# Design review: a minibinder for ribosomal protein uS11

The target was the small ribosomal subunit protein uS11 from Holosporaceae.

Target sequence: MSKKKRVGVKKKSVHKSGKVYIKATSNNTIMTLVSNETKQVIAWCSPGVVNIKGSRKSTPYAAQTAANKLSEKMHEFGMVEVDIVLVGLGSGRDSAMKAIQGNGFRINSVEDRTSFPHNGCKLPRRPRV

Starting binder sequence: SFEEEVIVTIRLIENMIENMEDIAENEPDPEERVESIGEIRGDLIETIEQLIEDLRRELEANQ

Computed backbone of the complex, before any changes:
């Protein structure tokens, strides 16, 4: 049996520092790994990739499982330092973050970039009718 | 920044498409091939829809 490993064109690439974007919606949690060295997306993962389907995609367990799979890929790249960016308020958000944190990376930062309605700041000038 | 997030999302979309092409070409089990491509396609559509909504909100917020 030849070893099959290969999606063939595997260049060994080493990325010691990366940023994980955790996008958590009410339906799904998709995680994107960007190398800080090249600024390219080098991996991503989601519940569907780990065979969790349907309504279970939105669960904390699904997010944790997908984050652990992404962490395996991060280790294969030799990654040591990680920044985490959180986007959205879905139920998988905290579980995915904790799974990344628990996989032995040095966490340099955690940033929340969840979008909120912007109009709140204009209203402080006062009420009106 | 918002522009950075858009760029990352576009690169994610490109990576998802490459993964689907790789599976179509290299996965020998037809059932796994169809299933895996289908799951990535679902994530891709969701990602594109979210990007369009984020762009719409940003344009409206800057009015």
């Amino acid at each position: 049996m030849s070893k099959k490993k290969r999606v063939g064109v595997k260049k060994k690439s080493v990325h010691k520092s990366g940023k994980v974007y955790i996008k958590a919606t009410s339906n799904n949690t998709i995680m994107t790994l960007v190398s800080n060295e090249t600024k390219q997306v080098i991996a991503w993962c989601s519940p569907g990739v780990v065979n969790i389907k349907g309504s279970r995609k939105s669960t904390p367990y699904a997010a944790q499982t997908a984050a652990n799979k992404l962490s395996e890929k991060m280790h294969e790249f030799g990654m040591v330092e990680v920044d985490i960016v959180l986007v959205g308020l879905g139920s998988g958000r905290d579980s995915a973050m904790k799974a990344i944190q628990g996989n032995g990376f040095r966490i340099n930062s955690v940033e929340d970039r969840t979008s909120f309605p912007h109009n709140g700041c204009k209203l402080p000038r006062r009420p009106r009718v | 920044s918002f522009e950075e997030e858009v760029i990352v999302t576009i690169r994610l979309i490109e990576n998802m498409i490459e993964n689907m092409e790789d599976i179509a070409e290299n996965e020998p089990d037809p059932e796994e091939r169809v299933e895996s491509i289908g799951e990535i396609r679902g994530d891709l559509i969701e990602t594109i829809e979210q990007l369009i909504e984020d762009l719409r909100r940003e344009l409206e917020a800057n009015q």

All structures and substitution effects described here were predicted by computer, and none was measured.

Design 1. N15K and N19D, both in the binder's first helix, made the modelled interaction stronger. Asn15 had rested against the target's Val41 and Trp44, hydrogen bonding to the Val41 backbone and to Trp44, whereas Lys15 kept only the packing on Val41. One turn along, Asp19 formed a hydrogen bond to Trp44, which Asn19 had only grazed. A carboxylate is a good partner for an indole NH, so this exchange may explain the gain, although neither substitution was tested alone. Both were carried forward in the working design.

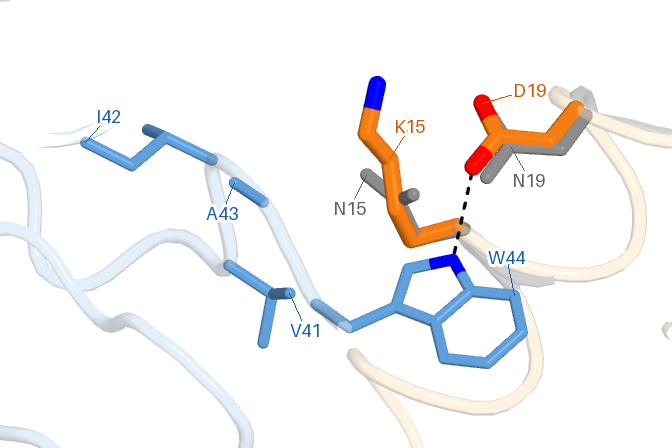
N15K and N19D are shown near target Val41 and Trp44, with old side chains in gray, new ones in orange and target residues in blue. Only one of the repeated predictions is pictured each time, with dashes for its possible hydrogen bonds; the text goes by what most predictions agree on, which may be fewer bonds.

Design 2. With V8L, R11L, E39I and E46N, the modelled interaction became weaker than in the working design. In the first helix, Leu8 kept target Tyr21 but lost Val34, and Leu11 touched only target Val41. In the second, Ile39 lay against target Gly48 and Val49 without the glutamate's salt bridges to Lys53 and Lys57, and the shorter Asn46 no longer held target Asn28. The binder also shifted, and its Glu35 and Asp43 lost contacts, so no single cause could be identified.

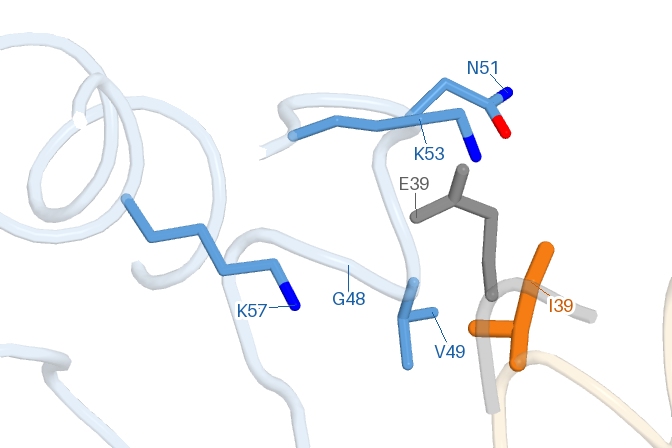
E39I is shown with target Gly48, Val49, Lys53 and Lys57.

Design 3. Combining R11Q, E39Q, I40E and D43Y weakened the modelled interaction greatly. Asp43, in the binder's second helix, had hydrogen bonded to target Asn28 and Ser46 while lying against Ile30 and Trp44. The much larger tyrosine kept Trp44 but reached toward Gly48 and Val49 instead of the other three. Binder Gln39 lost the salt bridges, and Glu40 put a charge where isoleucine had covered target Trp44. New bonds from Gln11 to the target's Val41 backbone and from Glu46 to its Lys57 apparently could not offset the disruption around that ring.

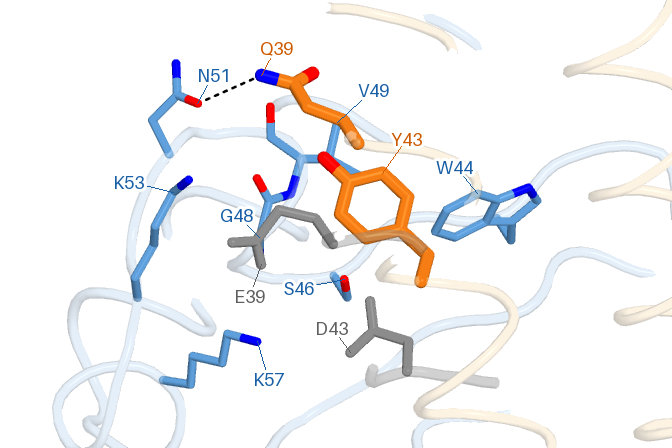
D43Y and E39Q are shown with target Trp44, Ser46, Gly48, Val49 and Lys53.

Design 4. R11L, M16N, E46Q and Q50S gave a much weaker modelled interaction. The second helix changed little, since Gln46 kept the hydrogen bond to target Asn28 and Ser50 made one to target Lys23. In the first helix, Leu11 retained only target Val41. Met16 had lain against target Ile30 and Trp44, and Asn16 reached only the tryptophan. A short polar amide probably suited that hydrophobic surface poorly, but its effect was not separated from the others.

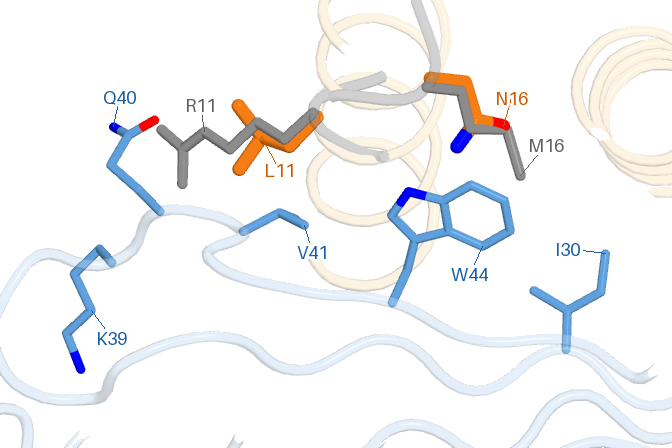
R11L and M16N are shown with target Ile30, Lys39, Val41 and Trp44.

Design 5. After R11M and E14R, the modelled interaction was essentially unchanged. Binder Arg11 had hydrogen bonded to the backbone of target Lys39 and stretched across Gln40 and Val41. Methionine, also long and flexible, preserved the packing without the bond. Binder Arg14 added a hydrogen bond to target Gln40, where Glu14 had made no lasting contact. Either the two bonds balanced or neither mattered much, and the working design stayed as it was.

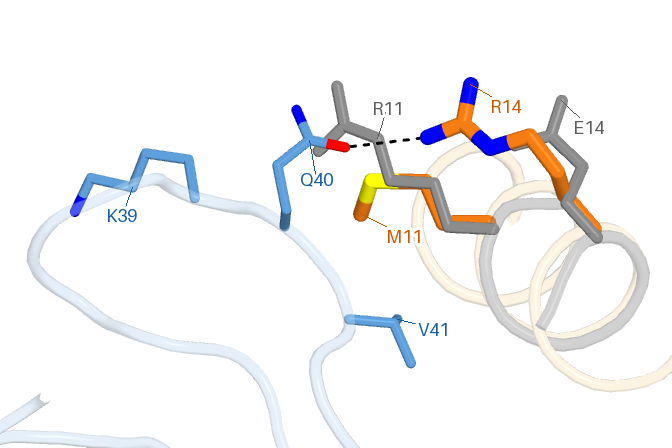
R11M and E14R are shown beside target Lys39, Gln40 and Val41.

Design 6. Pairing R11M with S36R left the modelled interaction about level. Met11 lay along target Lys39, Gln40 and Val41, and binder Lys15 picked up contact with target Trp44. Position 36, in the second helix, had no stable partner as either serine or arginine. With no replacement hydrogen bond this time, the result suggested that packing was the more useful part of Arg11's role. Neither substitution was kept.

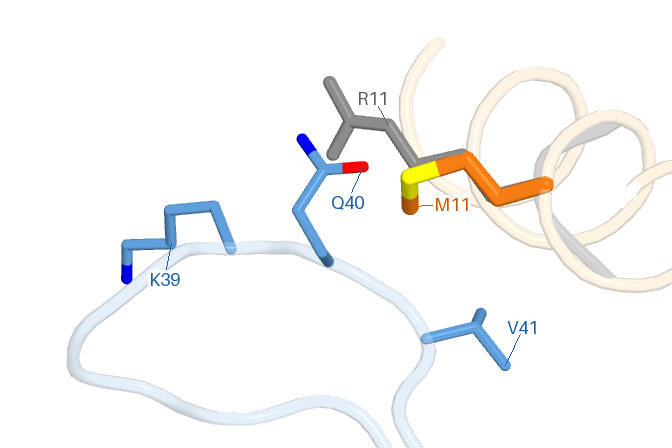
R11M is shown against target Lys39, Gln40 and Val41.

Design 7. L12K and R57I made the modelled interaction far weaker. Leu12, midway along the first helix, had sat against target Thr32 and Trp44, and lysine kept only Thr32. Arg57, late in the second helix, had merely brushed target Ser115, and Ile57 made no lasting contact. Position 12 was therefore the likelier cause, as a charged group had entered a largely nonpolar site and the contact with the ring had gone.

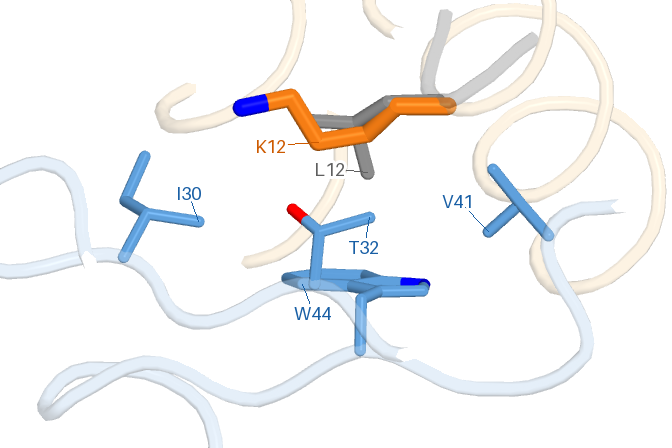
L12K is shown among target Ile30, Thr32, Val41 and Trp44.

Design 8. The substitutions L12Q and I40N weakened the modelled interaction. Gln12 hydrogen bonded to target Thr32 but lost Trp44, while Asn40 still touched that ring. Salt bridges from binder Glu4 to target Arg113 and from binder Asp54 to target Lys23 also disappeared. Both substitutions replaced hydrocarbon near the tryptophan with an amide, and one new hydrogen bond seemed too little to repay that.

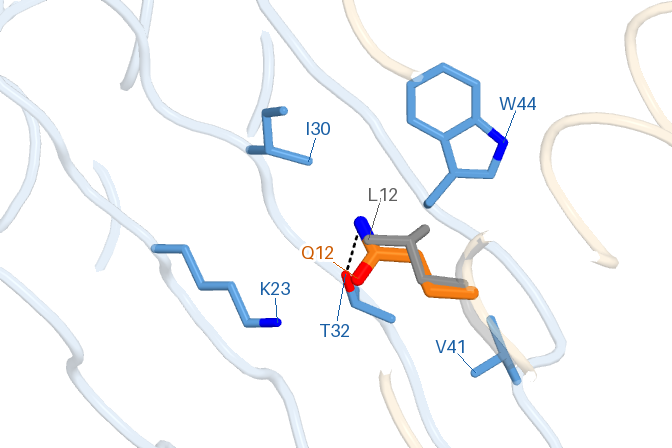
L12Q is shown with target Lys23, Ile30, Thr32 and Trp44.

Design 9. When L12R was combined with E35F, the modelled interaction weakened sharply. Arg12 touched target Ile30, Thr32 and Trp44 and hydrogen bonded to Thr32. In the second helix, Phe35 lay against target Asn51 and Lys53, replacing a salt bridge to that lysine. Elsewhere the first helix gained packing and the second lost some. Touching the tryptophan was evidently not enough, and the cost may have come from burying the arginine's charge, losing the salt bridge, or both.

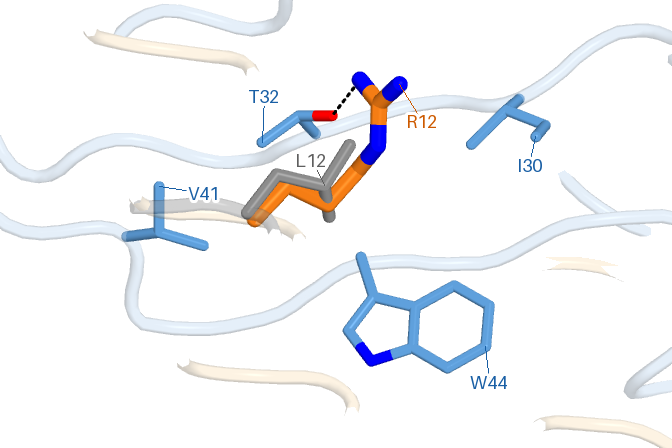
L12R is shown among target Ile30, Thr32, Val41 and Trp44.

Design 10. E5T, V8A, R11K and L12I, all in the first helix, produced a much weaker modelled interaction. Thr5 lost contact with target Arg113, and Ala8 with target Tyr21 and Val34. Lys11 kept the bond to the target's Lys39 backbone but not the packing on Gln40 and Val41. Ile12, though as hydrophobic as leucine, branches closer to the backbone and missed target Trp44. The loss probably reflected thinner packing along this whole face.

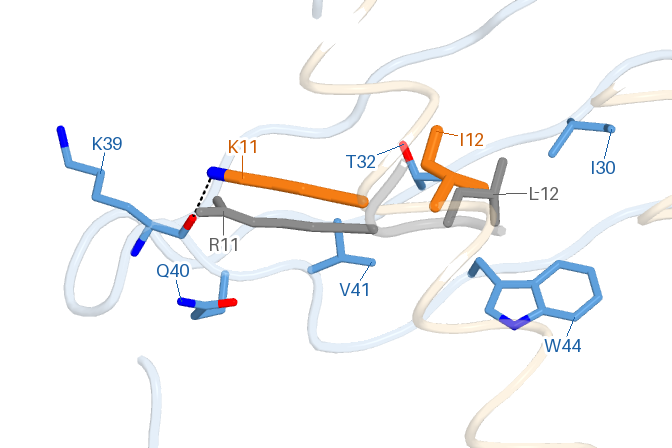
R11K and L12I are shown with target Thr32, Lys39, Val41 and Trp44.

Design 11. With S1T, L12G, I40F and R57S, the modelled interaction again became far weaker. Binder positions 1 and 57 had made only glancing contacts, and Phe40 kept target Trp44 while adding Val49. Gly12, however, had no side chain to set against target Thr32 and Trp44, and only skimmed Val41. The resulting gap, perhaps together with glycine's tendency to destabilize helices, was the most plausible explanation.

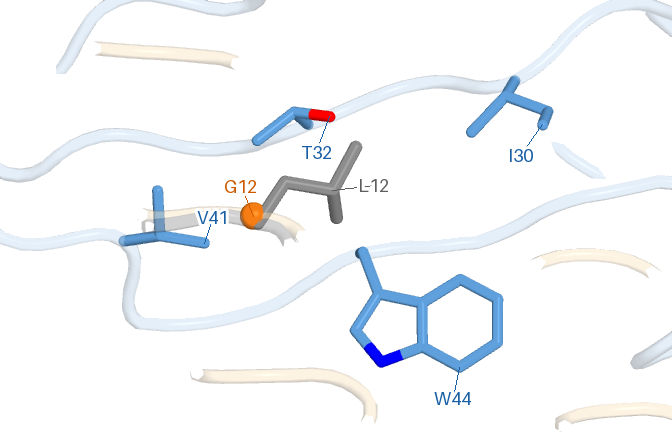
L12G is shown with target Ile30, Thr32, Val41 and Trp44.

Design 12. With E5L, E14R, E32L and Q50N, the modelled interaction became stronger. Near the start of the first helix, Glu5 had rested on target Arg113 alone, whereas Leu5 also reached Tyr21 and Val87, whose ring and methyl groups suit an aliphatic side chain. Binder positions 14 and 32 had no stable target contact before or after, and Asn50 lay against target Lys23 as glutamine had. The contacts pointed to Leu5, although no design isolated it. All four substitutions joined the working design.

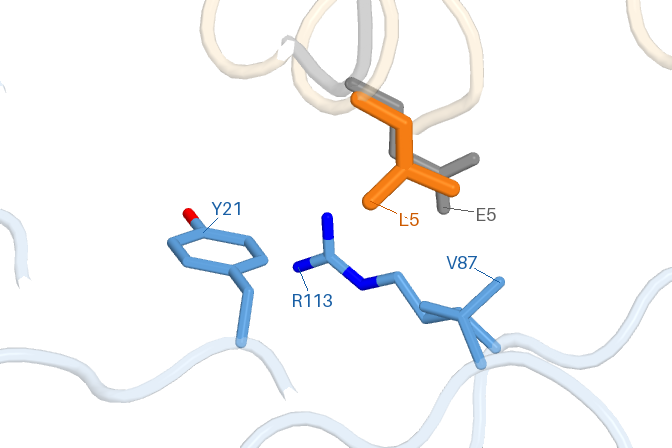
E5L is shown beside target Tyr21, Val87 and Arg113.

Design 13. R11M and E39N made no appreciable difference to the modelled interaction of the new working design. Met11 again lay on target Gln40 and Val41. Asn39 gave up the salt bridges to target Lys53 and Lys57 but stayed against Gly48, hydrogen bonding to its backbone and to Asn51. Binder Lys15 lost its contact with target Ile42. Position 39 thus appeared able to trade charge pairing for other polar contacts. These substitutions were not carried forward.

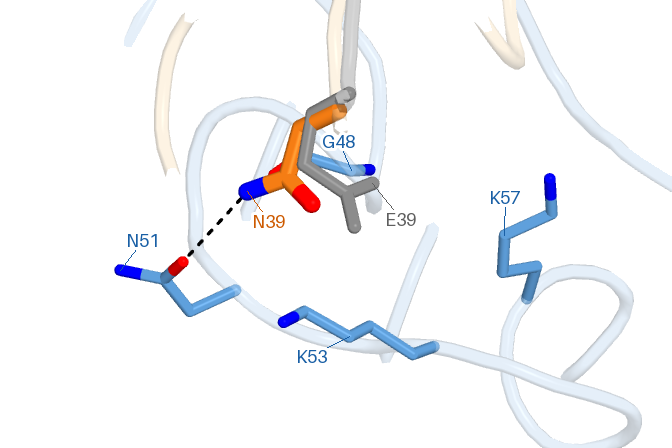
E39N is shown with target Gly48, Asn51, Lys53 and Lys57.

Design 14. S1K, E4D, L12K and M16L weakened the modelled interaction severely. The binder could not be placed reliably, so its new contacts were unknown. In the working design, Ser1 had grazed target Arg113, Glu4 had bonded to target Lys19, Tyr21 and Arg113, and Leu12 and Met16 had both covered target Trp44. Lysine at position 12 was a suspect, as in design 7, and the shorter Asp4 may also have fallen short of its partners.

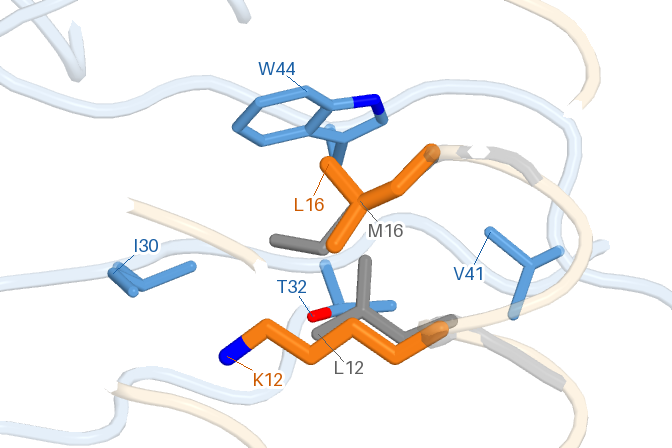
L12K and M16L are shown near target Thr32 and Trp44, with the variant laid onto the working design's pose.

Design 15. The set R11P, E39I, E46K and D54E left the modelled interaction far weaker, with no trustworthy binding arrangement from which to read contacts. Proline at position 11 would be expected to distort the first helix. The other substitutions altered second-helix acids that had engaged the target: Glu39 with Lys53 and Lys57, Glu46 with Asn28, and Asp54 with Lys23. Helix damage and reduced negative charge opposite a lysine-rich surface were both possible causes.

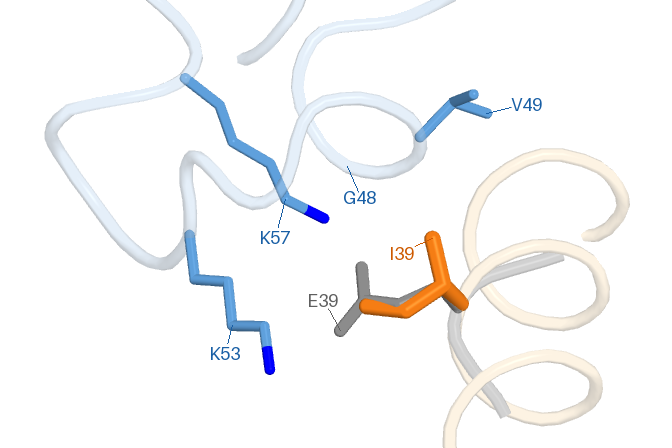
E39I is shown near target Gly48, Lys53 and Lys57, with the variant overlaid on the working design's pose.

Design 16. Following S1E and L5W, the modelled interaction grew much weaker. Glu1, at the binder's tip, only brushed target Arg113, as serine had. Trp5 kept target Tyr21 and Val87 but exchanged Arg113 for Lys23. The bulky indole may have fitted less well than leucine, though these modest contact changes did not explain so large a loss.

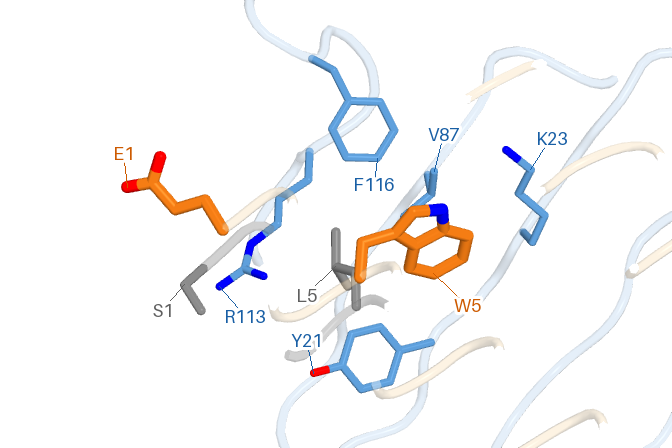
L5W and S1E are shown with target Tyr21, Lys23, Val87 and Arg113.

Design 17. E4R, K15I, E35D and D43Q together gave a far weaker modelled interaction. No dependable placement emerged, leaving only the old contacts as a guide. Arg4 reversed a charge that had paired with target Lys19 and Arg113, making repulsion likely. Gln43 lengthened and neutralized the side chain that had bonded to target Asn28 and Ser46. Changing Lys15, which had lain on target Val41 and Ile42, and shortening Glu35 opposite target Lys53 could also have contributed.

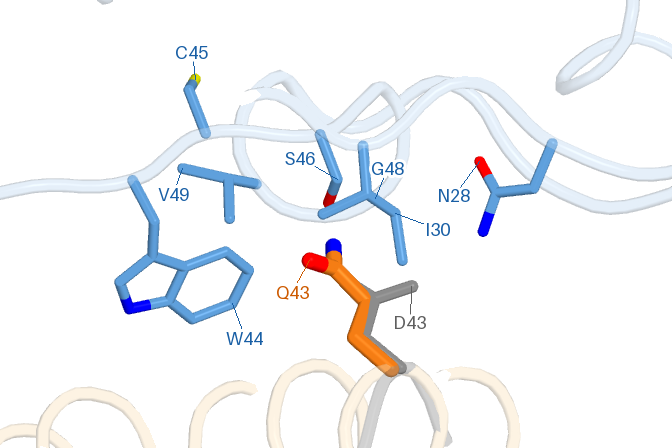
D43Q is shown near target Asn28, Trp44 and Ser46, with the variant superimposed on the working design's pose.

Design 18. E4Q, L5A, R11A and D43L greatly weakened the modelled interaction. Gln4 and Ala5 made no lasting contact, leaving the patch around target Tyr21 and Arg113 without those partners, and Ala11 kept only target Val41. Leu43 still touched target Trp44 but could not hydrogen bond to Asn28 or Ser46, and binder Glu46 also let go of Asn28. Losses on both helices probably added up.

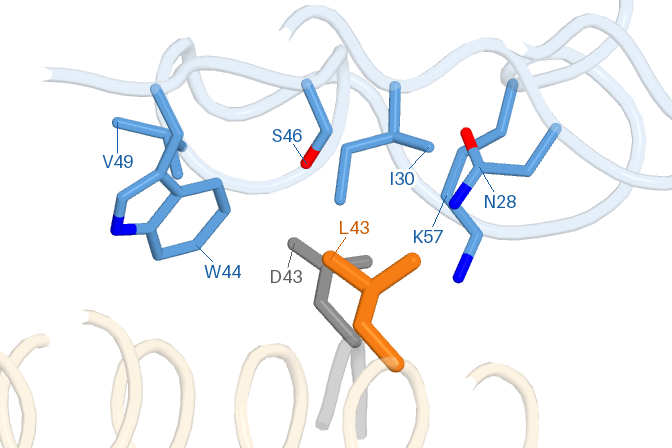
D43L is shown with target Asn28, Ile30, Trp44 and Ser46.

Design 12 had the strongest modelled interaction overall, and its interface was predicted with confidence. It carried N15K and N19D from design 1, together with E5L, E14R, E32L and Q50N.

Final binder sequence: SFEELVIVTIRLIRKMIEDMEDIAENEPDPELRVESIGEIRGDLIETIENLIEDLRRELEANQ

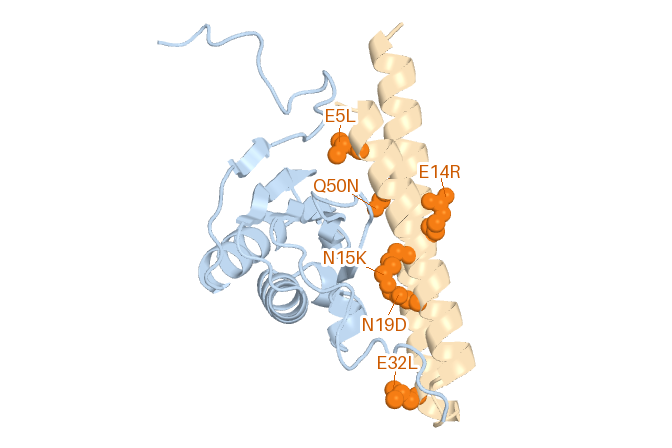
The final complex is shown with the target in pale blue, the binder in pale orange and the side chains that differ from the start as orange spheres.

The predictions favored a binder that surrounded target Trp44 with hydrophobic side chains, supplied by Leu12, Met16 and Ile40, with Asp19 hydrogen bonding to the ring. Substitutions always came in groups, so each preference remained an inference, but the case for Leu12 was the most consistent: every design with a charged, polar, β-branched or absent side chain there had a weaker modelled interaction. A second patch, formed by target Tyr21, Val34 and Val87, favored moderately sized aliphatic residues, namely binder Leu5 and Val8.

Around these patches, the predictions favored acidic binder residues: Glu4 for target Lys19 and Arg113, Glu35 for Lys53, Asp54 for Lys23, Glu46 for Asn28, and the compact Asp43 for Asn28 and Ser46. Binder position 11 tolerated methionine in place of arginine, and position 39 tolerated asparagine in place of glutamate. The predictions disfavored designs that made the hydrophobic positions around target Trp44 polar, put a small residue or tryptophan at binder position 5, replaced Glu4 or Asp43, or introduced glycine or proline into the first helix.